# Mutations in a nanobody against a DUF6922 protein

The target was a bacterial DUF6922 domain-containing protein.

Target sequence: MQSNLPKNLNKYFWDTNISNLSLEKNSTYIIERLLELGDLNELEWLNKNYSKEQISKILQSSRRISPKTGNFFSIYYGIPKESLVCMKKHSI

Starting nanobody, numbered sequentially along the chain: EVQLQASGGGLVQAGGSLRLSCAASRSLSSFVLLGWYRQAPGKQRELVASILDDGSINYPDSVKGRFAISRDNAENTVYLQMNSLKPEDTAVYYCNTLDYDRNVFWGQGTQVTVSS

This is the structural model for those sequences.
């Protein structure tokens, strides 16, 4: 069974079978979910399994991360918050 | 909720040094990140230094080797030692913290002016 995710992460991925997730193929989904919902243990796991560059790219481009989460992690990773899509006021 | 008081700014000649202080209203151990940012007029606020609760430290290349962040847990104070100052270091310097509940706190700024 291809599951590179620890089973204690199941609670963050209620909408899928965690055993079907690939760290590489599902990286955007995993990173977005754990940034938004995880605690510092999940952040430690993210940093061990993904580069700062990969995480920063998702922070900058994601529409699924809340402004509060974006503001916090822009500081945590040292990224200008103005570069994050979730921090921009963007009307439809 | 959290008060951060930054001090130690001033006027200094190029090549000089300053030490900034940031006194926090609660224990530094309650924060996951302690940091310094700066903002020059007309520019975006930029990272200067940060220290995480695991002890890892981050500096941008523009200050690496010249600036040092440190902490004194007994005094609830974060420091920024700034050496070999350049006119481009002129800015308002802000300290900030992140707590374990994902809150972000900012101090009031202290002006640093480096004359050539």
């Amino acid at each position: 069974m291809q599951s590179n995710l620890p089973k204690n992460l199941n609670k963050y991925f209620w909408d899928t079978n965690i055993s079907n997730l690939s760290l590489e193929k599902n990286s955007t989904y995993i990173i977005e979910r754990l940034l938004e919902l995880g605690d510092l243990n999940e952040l430690e796991w993210l940093n061990k399994n993904y580069s700062k560059e990969q995480i920063s790219k998702i922070l900058q481009s994601s529409r699924r991360i809340s402004p509060k989460t974006g503001n916090f992690f822009s500081i945590y990773y040292g990224i200008p918050k103005e570069s994050l899509v979730c921090m921009k006021k963007h009307s439809i | 909720e959290v008060q951060l008081q930054a001090s130690g700014g001033g006027l200094v000649q190029a090549g000089g040094s300053l030490r900034l202080s940031c006194a926090a209203s609660r224990s530094l151990s309650s924060f996951v990140l302690l940091g310094w940012y700066r903002q020059a007029p007309g520019k975006q606020r930029e990272l200067v230094a940060s220290i995480l609760d695991d002890g890892s430290i981050n500096y941008p290349d523009s200050v690496k080797g010249r600036f040092a962040i440190s902490r004194d847990n007994a005094e609830n104070t974060v420091y920024l030692q700034m050496n070999s100052l350049k006119p481009e270091d002129t800015a308002v310097y802000y300290c900030n913290t992140l707590d374990y509940d994902r809150n972000v706190f900012w101090g009031q700024g202290t002006q640093v002016t480096v004359s050539s």

All structures and binding effects described here came from computation, and none was measured.

Mutant 1 changed Leu98 to Ala and Arg102 to Lys, both in the nanobody's CDR3. Leu98 had rested on the target's Phe72, Ile75 and Tyr76. Arg102 had hydrogen-bonded to the target backbone at Leu35 and Gly38 while lying against Phe72 and Phe73. Computed binding went down sharply, and no reliable binding arrangement emerged. Lysine keeps arginine's charge, whereas alanine removes most of a hydrophobic side chain, so position 98 was the likelier cause.

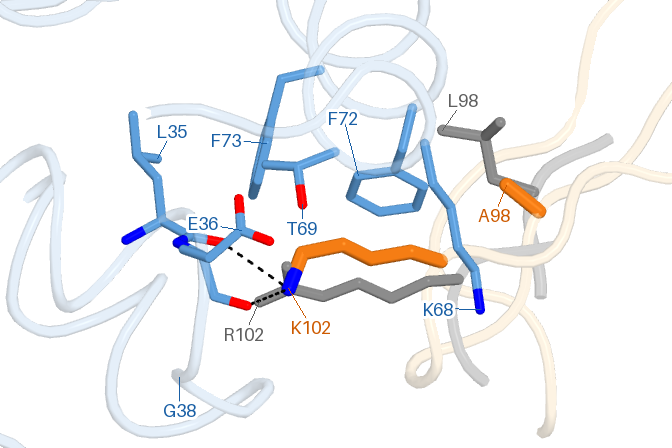
Leu98 to Ala and Arg102 to Lys near target Leu35, Gly38, Phe72 and Phe73, with old side chains gray, new ones orange and target residues blue. The close-ups each come from a single predicted structure, whose polar contacts are dashed; a bond that most other predictions lack is treated as absent in the text.

Mutant 2 paired Leu98 to Ala with Tyr100 to Phe, at a CDR3 position that contacted target Leu40. Predicted affinity was far lower than for the starting design, and the nanobody's placement was again uncertain. With only a hydroxyl removed at position 100, suspicion fell on the shared alanine, probably too small to cover target Phe72, Ile75 and Tyr76.

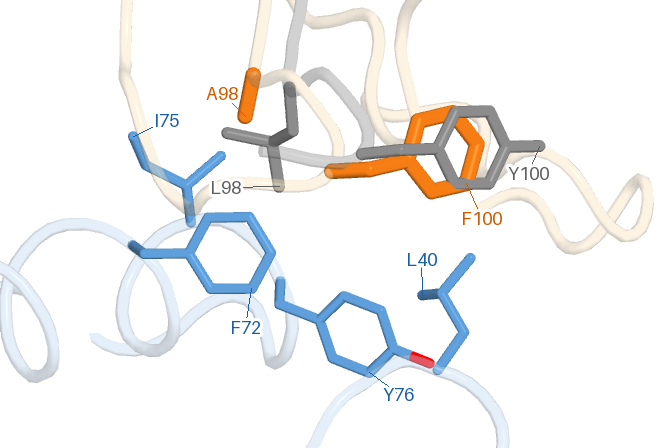
Leu98 to Ala and Tyr100 to Phe, with target Leu40, Phe72, Ile75 and Tyr76.

Mutant 3 carried Asp99 to Lys and Asp101 to Glu in CDR3. Asp99 had only grazed target Phe72, and Asp101 had no consistent partner. Computed binding went down, leaving no dependable model of the complex. The original contacts did not explain this, though the aspartates may have helped shape the loop.

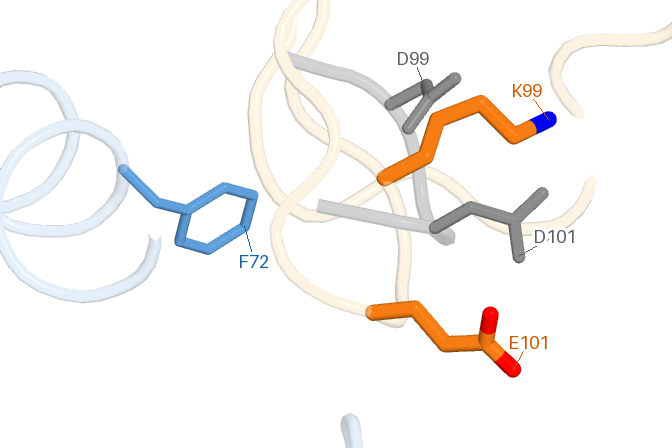
Asp99 to Lys and Asp101 to Glu, with target Phe72.

Mutant 4 combined Leu52 to Met in CDR2 with Leu98 to Glu. Both leucines had touched target Tyr76, and Leu98 also met Phe72 and Ile75. The result was a much lower predicted affinity and no clear docking position. Burying a carboxylate against this hydrophobic helix face would be costly, although the methionine may have contributed too.

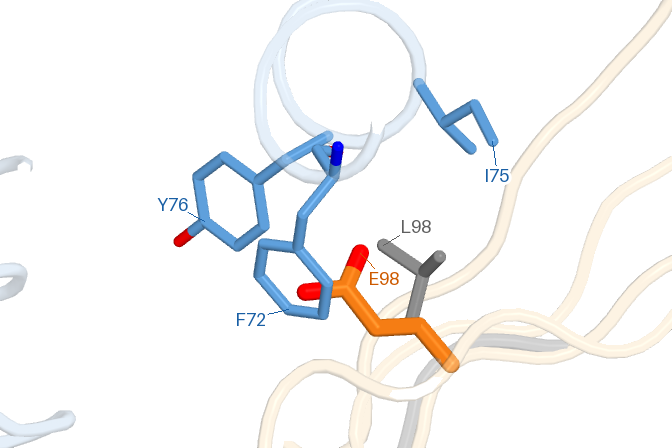
Leu98 to Glu, overlaid on the earlier design's pose, with target Phe72, Ile75 and Tyr76.

Mutant 5 again changed Leu52 to Met beside target Tyr76, this time with Arg102 to Tyr, replacing the side chain that bonded to target Leu35 and Gly38. Computed binding fell steeply, and the complex could not be modelled with confidence. A rigid, neutral ring is probably a poor substitute for a flexible chain that delivers a positive charge to backbone carbonyls. The starting design remained the current lead.

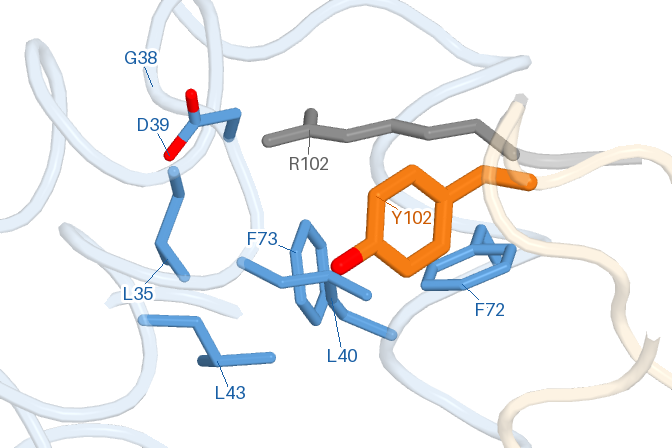
Arg102 to Tyr, superimposed on the earlier design's pose, with target Leu35, Gly38, Phe72 and Phe73.

Mutant 6 joined Ser29 to Lys, at a CDR1 position with no lasting target contact, to Arg102 to Lys. Arg102 had engaged target Leu35, Gly38, Phe72 and Phe73. Predicted affinity was higher, and this design became the current lead. Lys102 kept both the backbone hydrogen bonds and the aromatic packing, while Lys29 found no steady partner, so the contacts did not reveal the source of the gain. That Lys102 was tolerated here further implicated Ala98 in mutant 1.

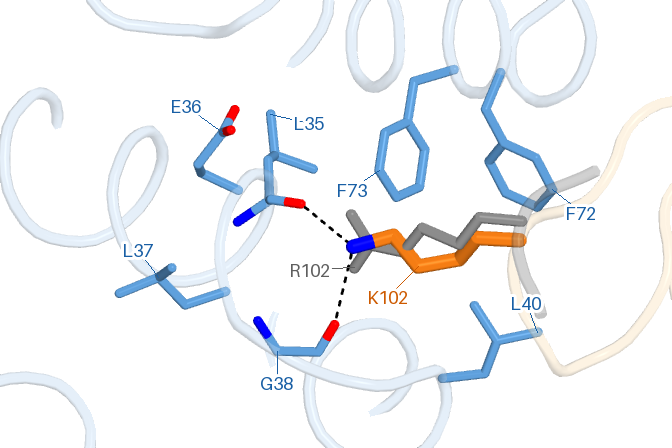
Arg102 to Lys, with target Leu35, Gly38, Phe72 and Phe73.

Mutant 7 introduced Asn58 to Ser in CDR2 and Asp99 to Gly into the current lead. Asn58 had brushed target Lys52, Tyr77 and Gly78, and Asp99 had lightly touched Leu40 and Phe72. Computed binding went down by a wide margin. Ser58 made no consistent contact, Gly99 only skimmed Phe72, and the nanobody's Lys102 lost its hydrogen bond to target Gly38. Glycine may have loosened CDR3 enough to shift that lysine, though the serine's share was unknown.

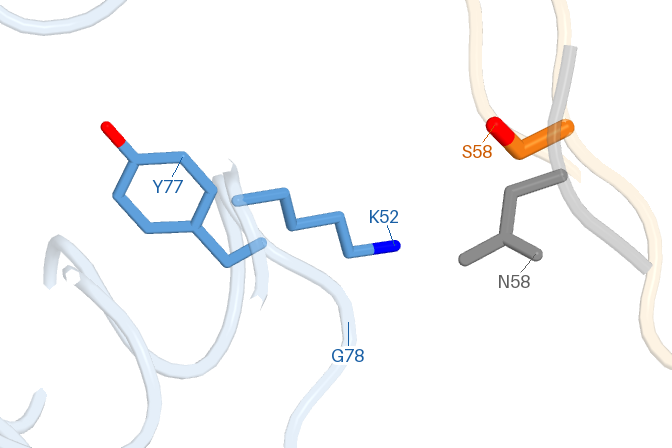
Asn58 to Ser, with target Lys52, Tyr77 and Gly78.

Mutant 8 changed Val32 to Ile in CDR1 and Ile57 to Leu in CDR2. Val32 had sat against target Leu40, while Ile57 had no regular contact. Computed binding went up, and both mutations joined the current lead. Ile32 now packed against target Tyr76, and Leu57 still had no steady partner. Isoleucine's extra carbon plausibly gave it better reach into the hydrophobic patch, although it was not tested alone.

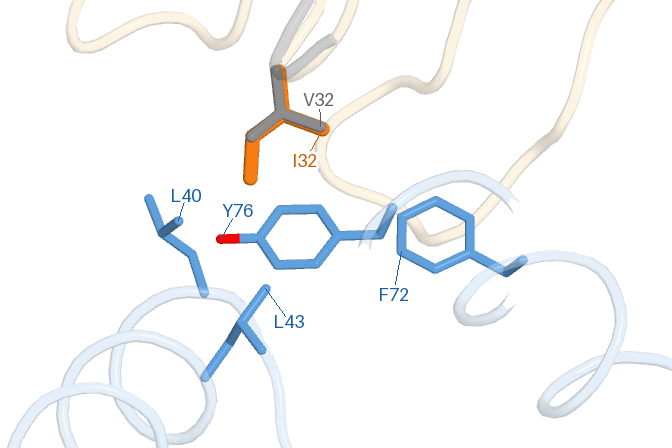
Val32 to Ile, with target Leu40, Phe72 and Tyr76.

Mutant 9 carried Tyr100 to Met and Lys102 to Asn. In the current lead, Tyr100 lay on target Leu40, and Lys102 bonded to the backbone of Leu35, Glu36 and Gly38 while crossing Phe72 and Phe73. Predicted affinity was far lower, with no trustworthy placement of the nanobody. Asparagine can donate hydrogen bonds, but it is uncharged and probably too short to span the rings and reach that backbone. Met100 could also have played a part.

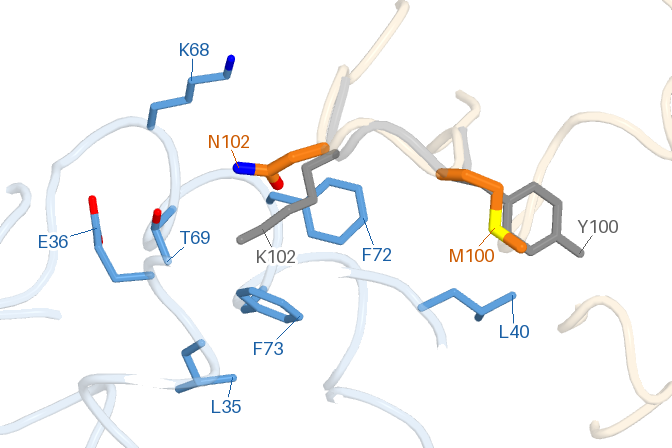
Tyr100 to Met and Lys102 to Asn, laid over the earlier design's pose, with target Leu35, Glu36, Leu40, Phe72 and Phe73.

Mutant 10 tested Leu52 to Ile and Tyr100 to His, whose original side chains met target Tyr76 and Leu40, respectively. Computed binding went down. Both replacements kept those partners, and the nanobody's Ile32 even gained a contact with target Phe72. The contacts therefore gave no explanation, although isoleucine's different branching or histidine's smaller ring might have fitted less closely.

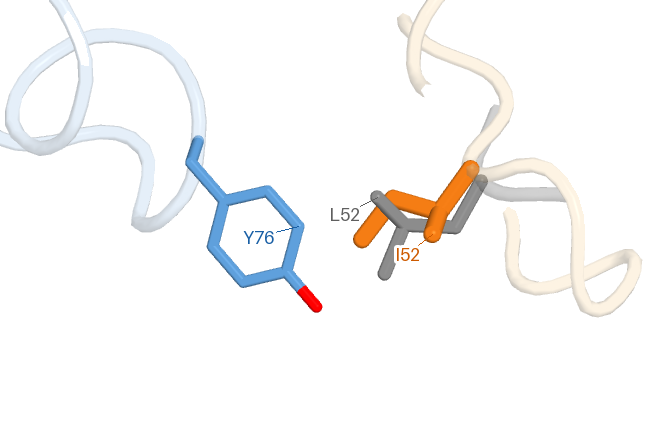
Leu52 to Ile, with target Tyr76.

Mutant 11 combined Tyr100 to Phe with Asn103 to Tyr in CDR3. Tyr100 had contacted target Leu40, and Asn103 had been at the fringe of Lys68 and Phe72. Predicted affinity came out lower than for the current lead. Phe100 still lay on Leu40, and Tyr103, despite its size, remained only in glancing contact. The added ring apparently found no useful packing, but the contacts did not account for the decline.

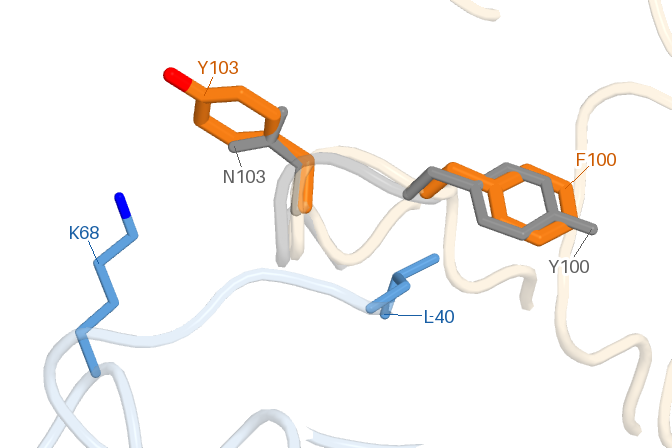
Tyr100 to Phe and Asn103 to Tyr, with target Leu40 and Lys68.

Mutant 12 changed Leu34 to Asn, at a CDR1 position lacking any stable target contact, and Tyr100 to Arg, beside target Leu40. Computed binding went up, making this the current lead. Asn34 had no steady partner, Arg100 kept the Leu40 contact, and Ile32 added packing on target Phe72. Arginine's hydrocarbon stem could have covered the leucine while its charged tip stayed in water. Neither mutation could be credited alone, and the new Ile32 contact was not a sufficient explanation, since mutant 10 had gained it too.

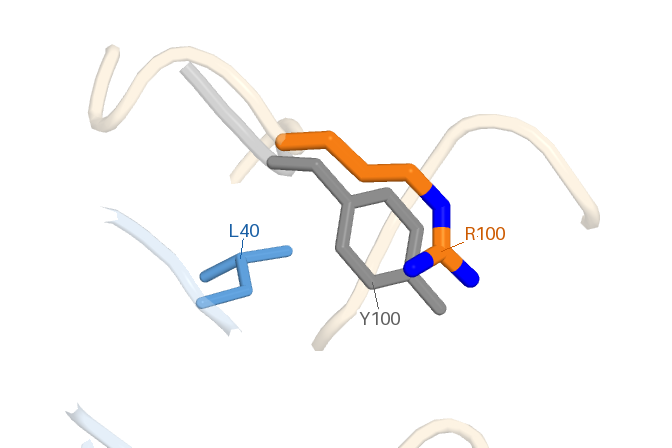
Tyr100 to Arg, with target Leu40.

Mutant 13 made Asn96 to Tyr and Leu98 to Ile in CDR3. Asn96 had just reached target Ile75, next to where Leu98 covered Phe72, Ile75 and Tyr76. Predicted affinity was much lower, and the model did not settle on a convincing complex. Isoleucine is as hydrophobic as leucine, so its shape may have mattered, or the bulky Tyr96 may have crowded the site.

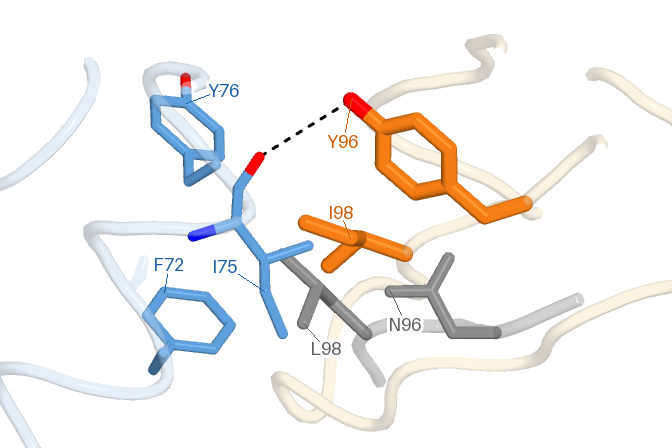
Asn96 to Tyr and Leu98 to Ile, with target Phe72, Ile75 and Tyr76.

Mutant 14 paired Leu33 to Thr in CDR1 with Lys102 to Tyr. Leu33 had packed against target Ile75 and Tyr76, and Lys102 had engaged Leu35, Gly38, Phe72 and Phe73. Computed binding dropped far below that of the current lead, and the binding mode was unresolved. Both changes were plausible causes: threonine offers less hydrophobic surface, and tyrosine lacks the charged group that had met the target backbone.

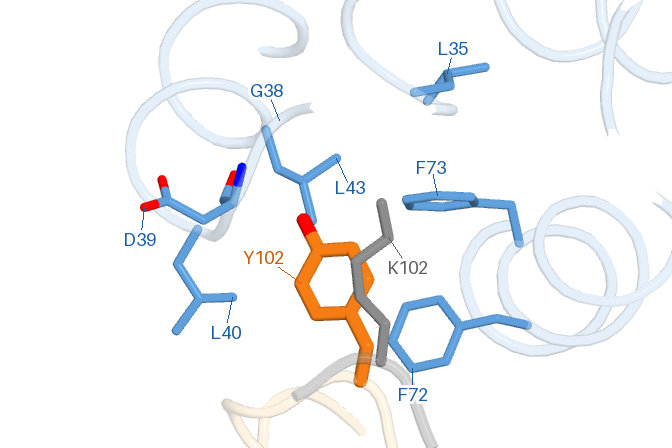
Lys102 to Tyr, with target Leu35, Gly38, Phe72 and Phe73.

Mutant 15 put Leu98 to Met together with Lys102 to Tyr. These positions shared target Phe72, with Leu98 also covering Ile75 and Tyr76, and Lys102 reaching Phe73 and the Leu35 and Gly38 backbone. A large fall in predicted affinity followed, without a credible bound structure. Tyr102 had now accompanied steep losses with different partner mutations, making it a likely cause and leaving methionine's own effect unclear.

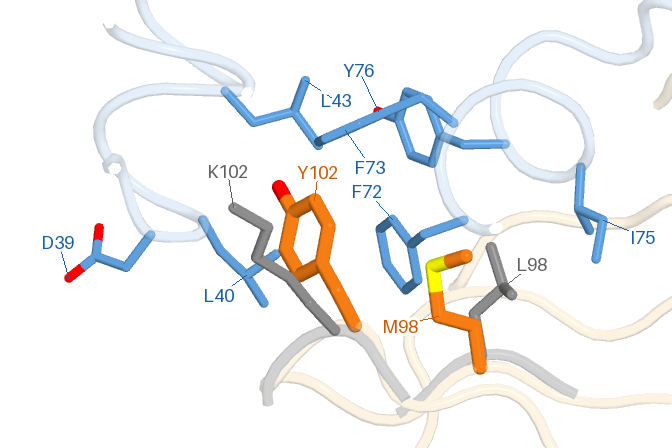
Leu98 to Met and Lys102 to Tyr, placed on the earlier design's pose, with target Phe72, Phe73, Ile75 and Tyr76.

Mutant 16 changed Phe31 to Leu in CDR1 and Arg100 to Phe. Phe31 had no persistent target contact, and Arg100 had rested on target Leu40. Computed binding went down substantially. Phe100 still contacted Leu40 and Leu31 had no steady partner, but Ile32 lost its packing on target Phe72. Either mutation might have displaced Ile32, one as its chain neighbour and the other from the adjacent CDR3.

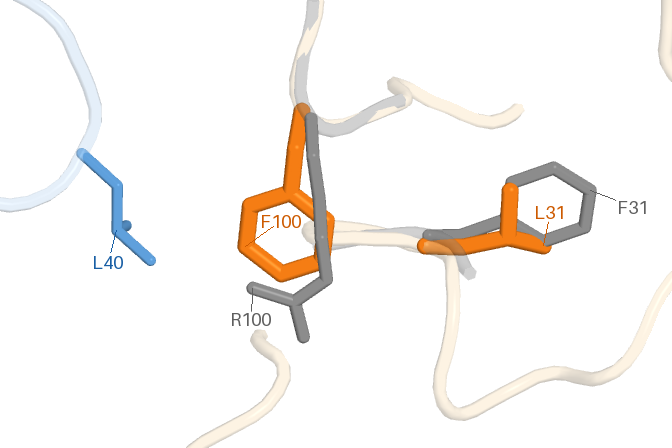
Phe31 to Leu and Arg100 to Phe, with target Leu40.

The best design overall was mutant 12, which carried Ser29 to Lys, Val32 to Ile, Leu34 to Asn, Ile57 to Leu, Tyr100 to Arg and Arg102 to Lys. Its predicted affinity was far higher than the starting design's, and its interface was modelled with confidence.

Final sequence: EVQLQASGGGLVQAGGSLRLSCAASRSLKSFILNGWYRQAPGKQRELVASILDDGSLNYPDSVKGRFAISRDNAENTVYLQMNSLKPEDTAVYYCNTLDRDKNVFWGQGTQVTVSS

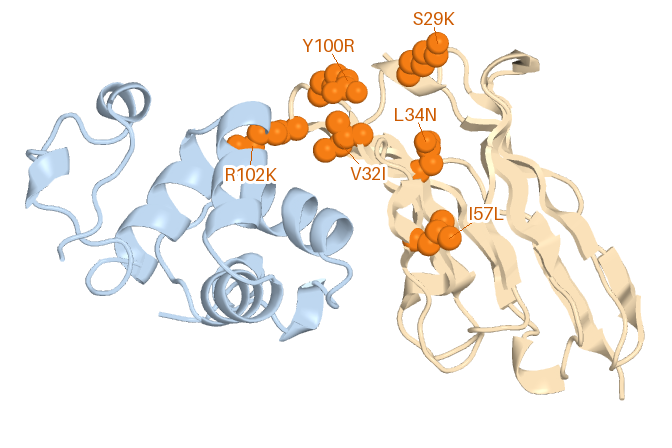
The whole final complex, with the target pale blue, the nanobody pale orange and side chains that differ from the start as orange spheres.

The predictions favored hydrophobic cover for the target's helical Phe72, Ile75 and Tyr76. The nanobody's Leu98 spanned all three, supported by Leu33 on Ile75 and Tyr76, Leu52 on Tyr76, and Val104 on Phe72 and Ile75. Ile32 ultimately linked Phe72 and Tyr76 to target Leu40, and framework Gln44 touched target Glu82. At nanobody position 102, the predictions favored a long, positively charged side chain, lysine or arginine, that crossed target Phe72 and Phe73 to hydrogen-bond with the Leu35 and Gly38 backbone. Position 100 did best with arginine against target Leu40, in combination with Asn34.

Computed binding was lower in every mutant that replaced Leu98, even conservatively, or that put tyrosine or asparagine at 102. The same held for replacing Leu33, Leu52 or Asp99, and for phenylalanine, histidine or methionine at 100. Because mutations always came in pairs, these were warnings about likely causes, with the most repeated evidence favoring leucine at 98 and a basic residue at 102.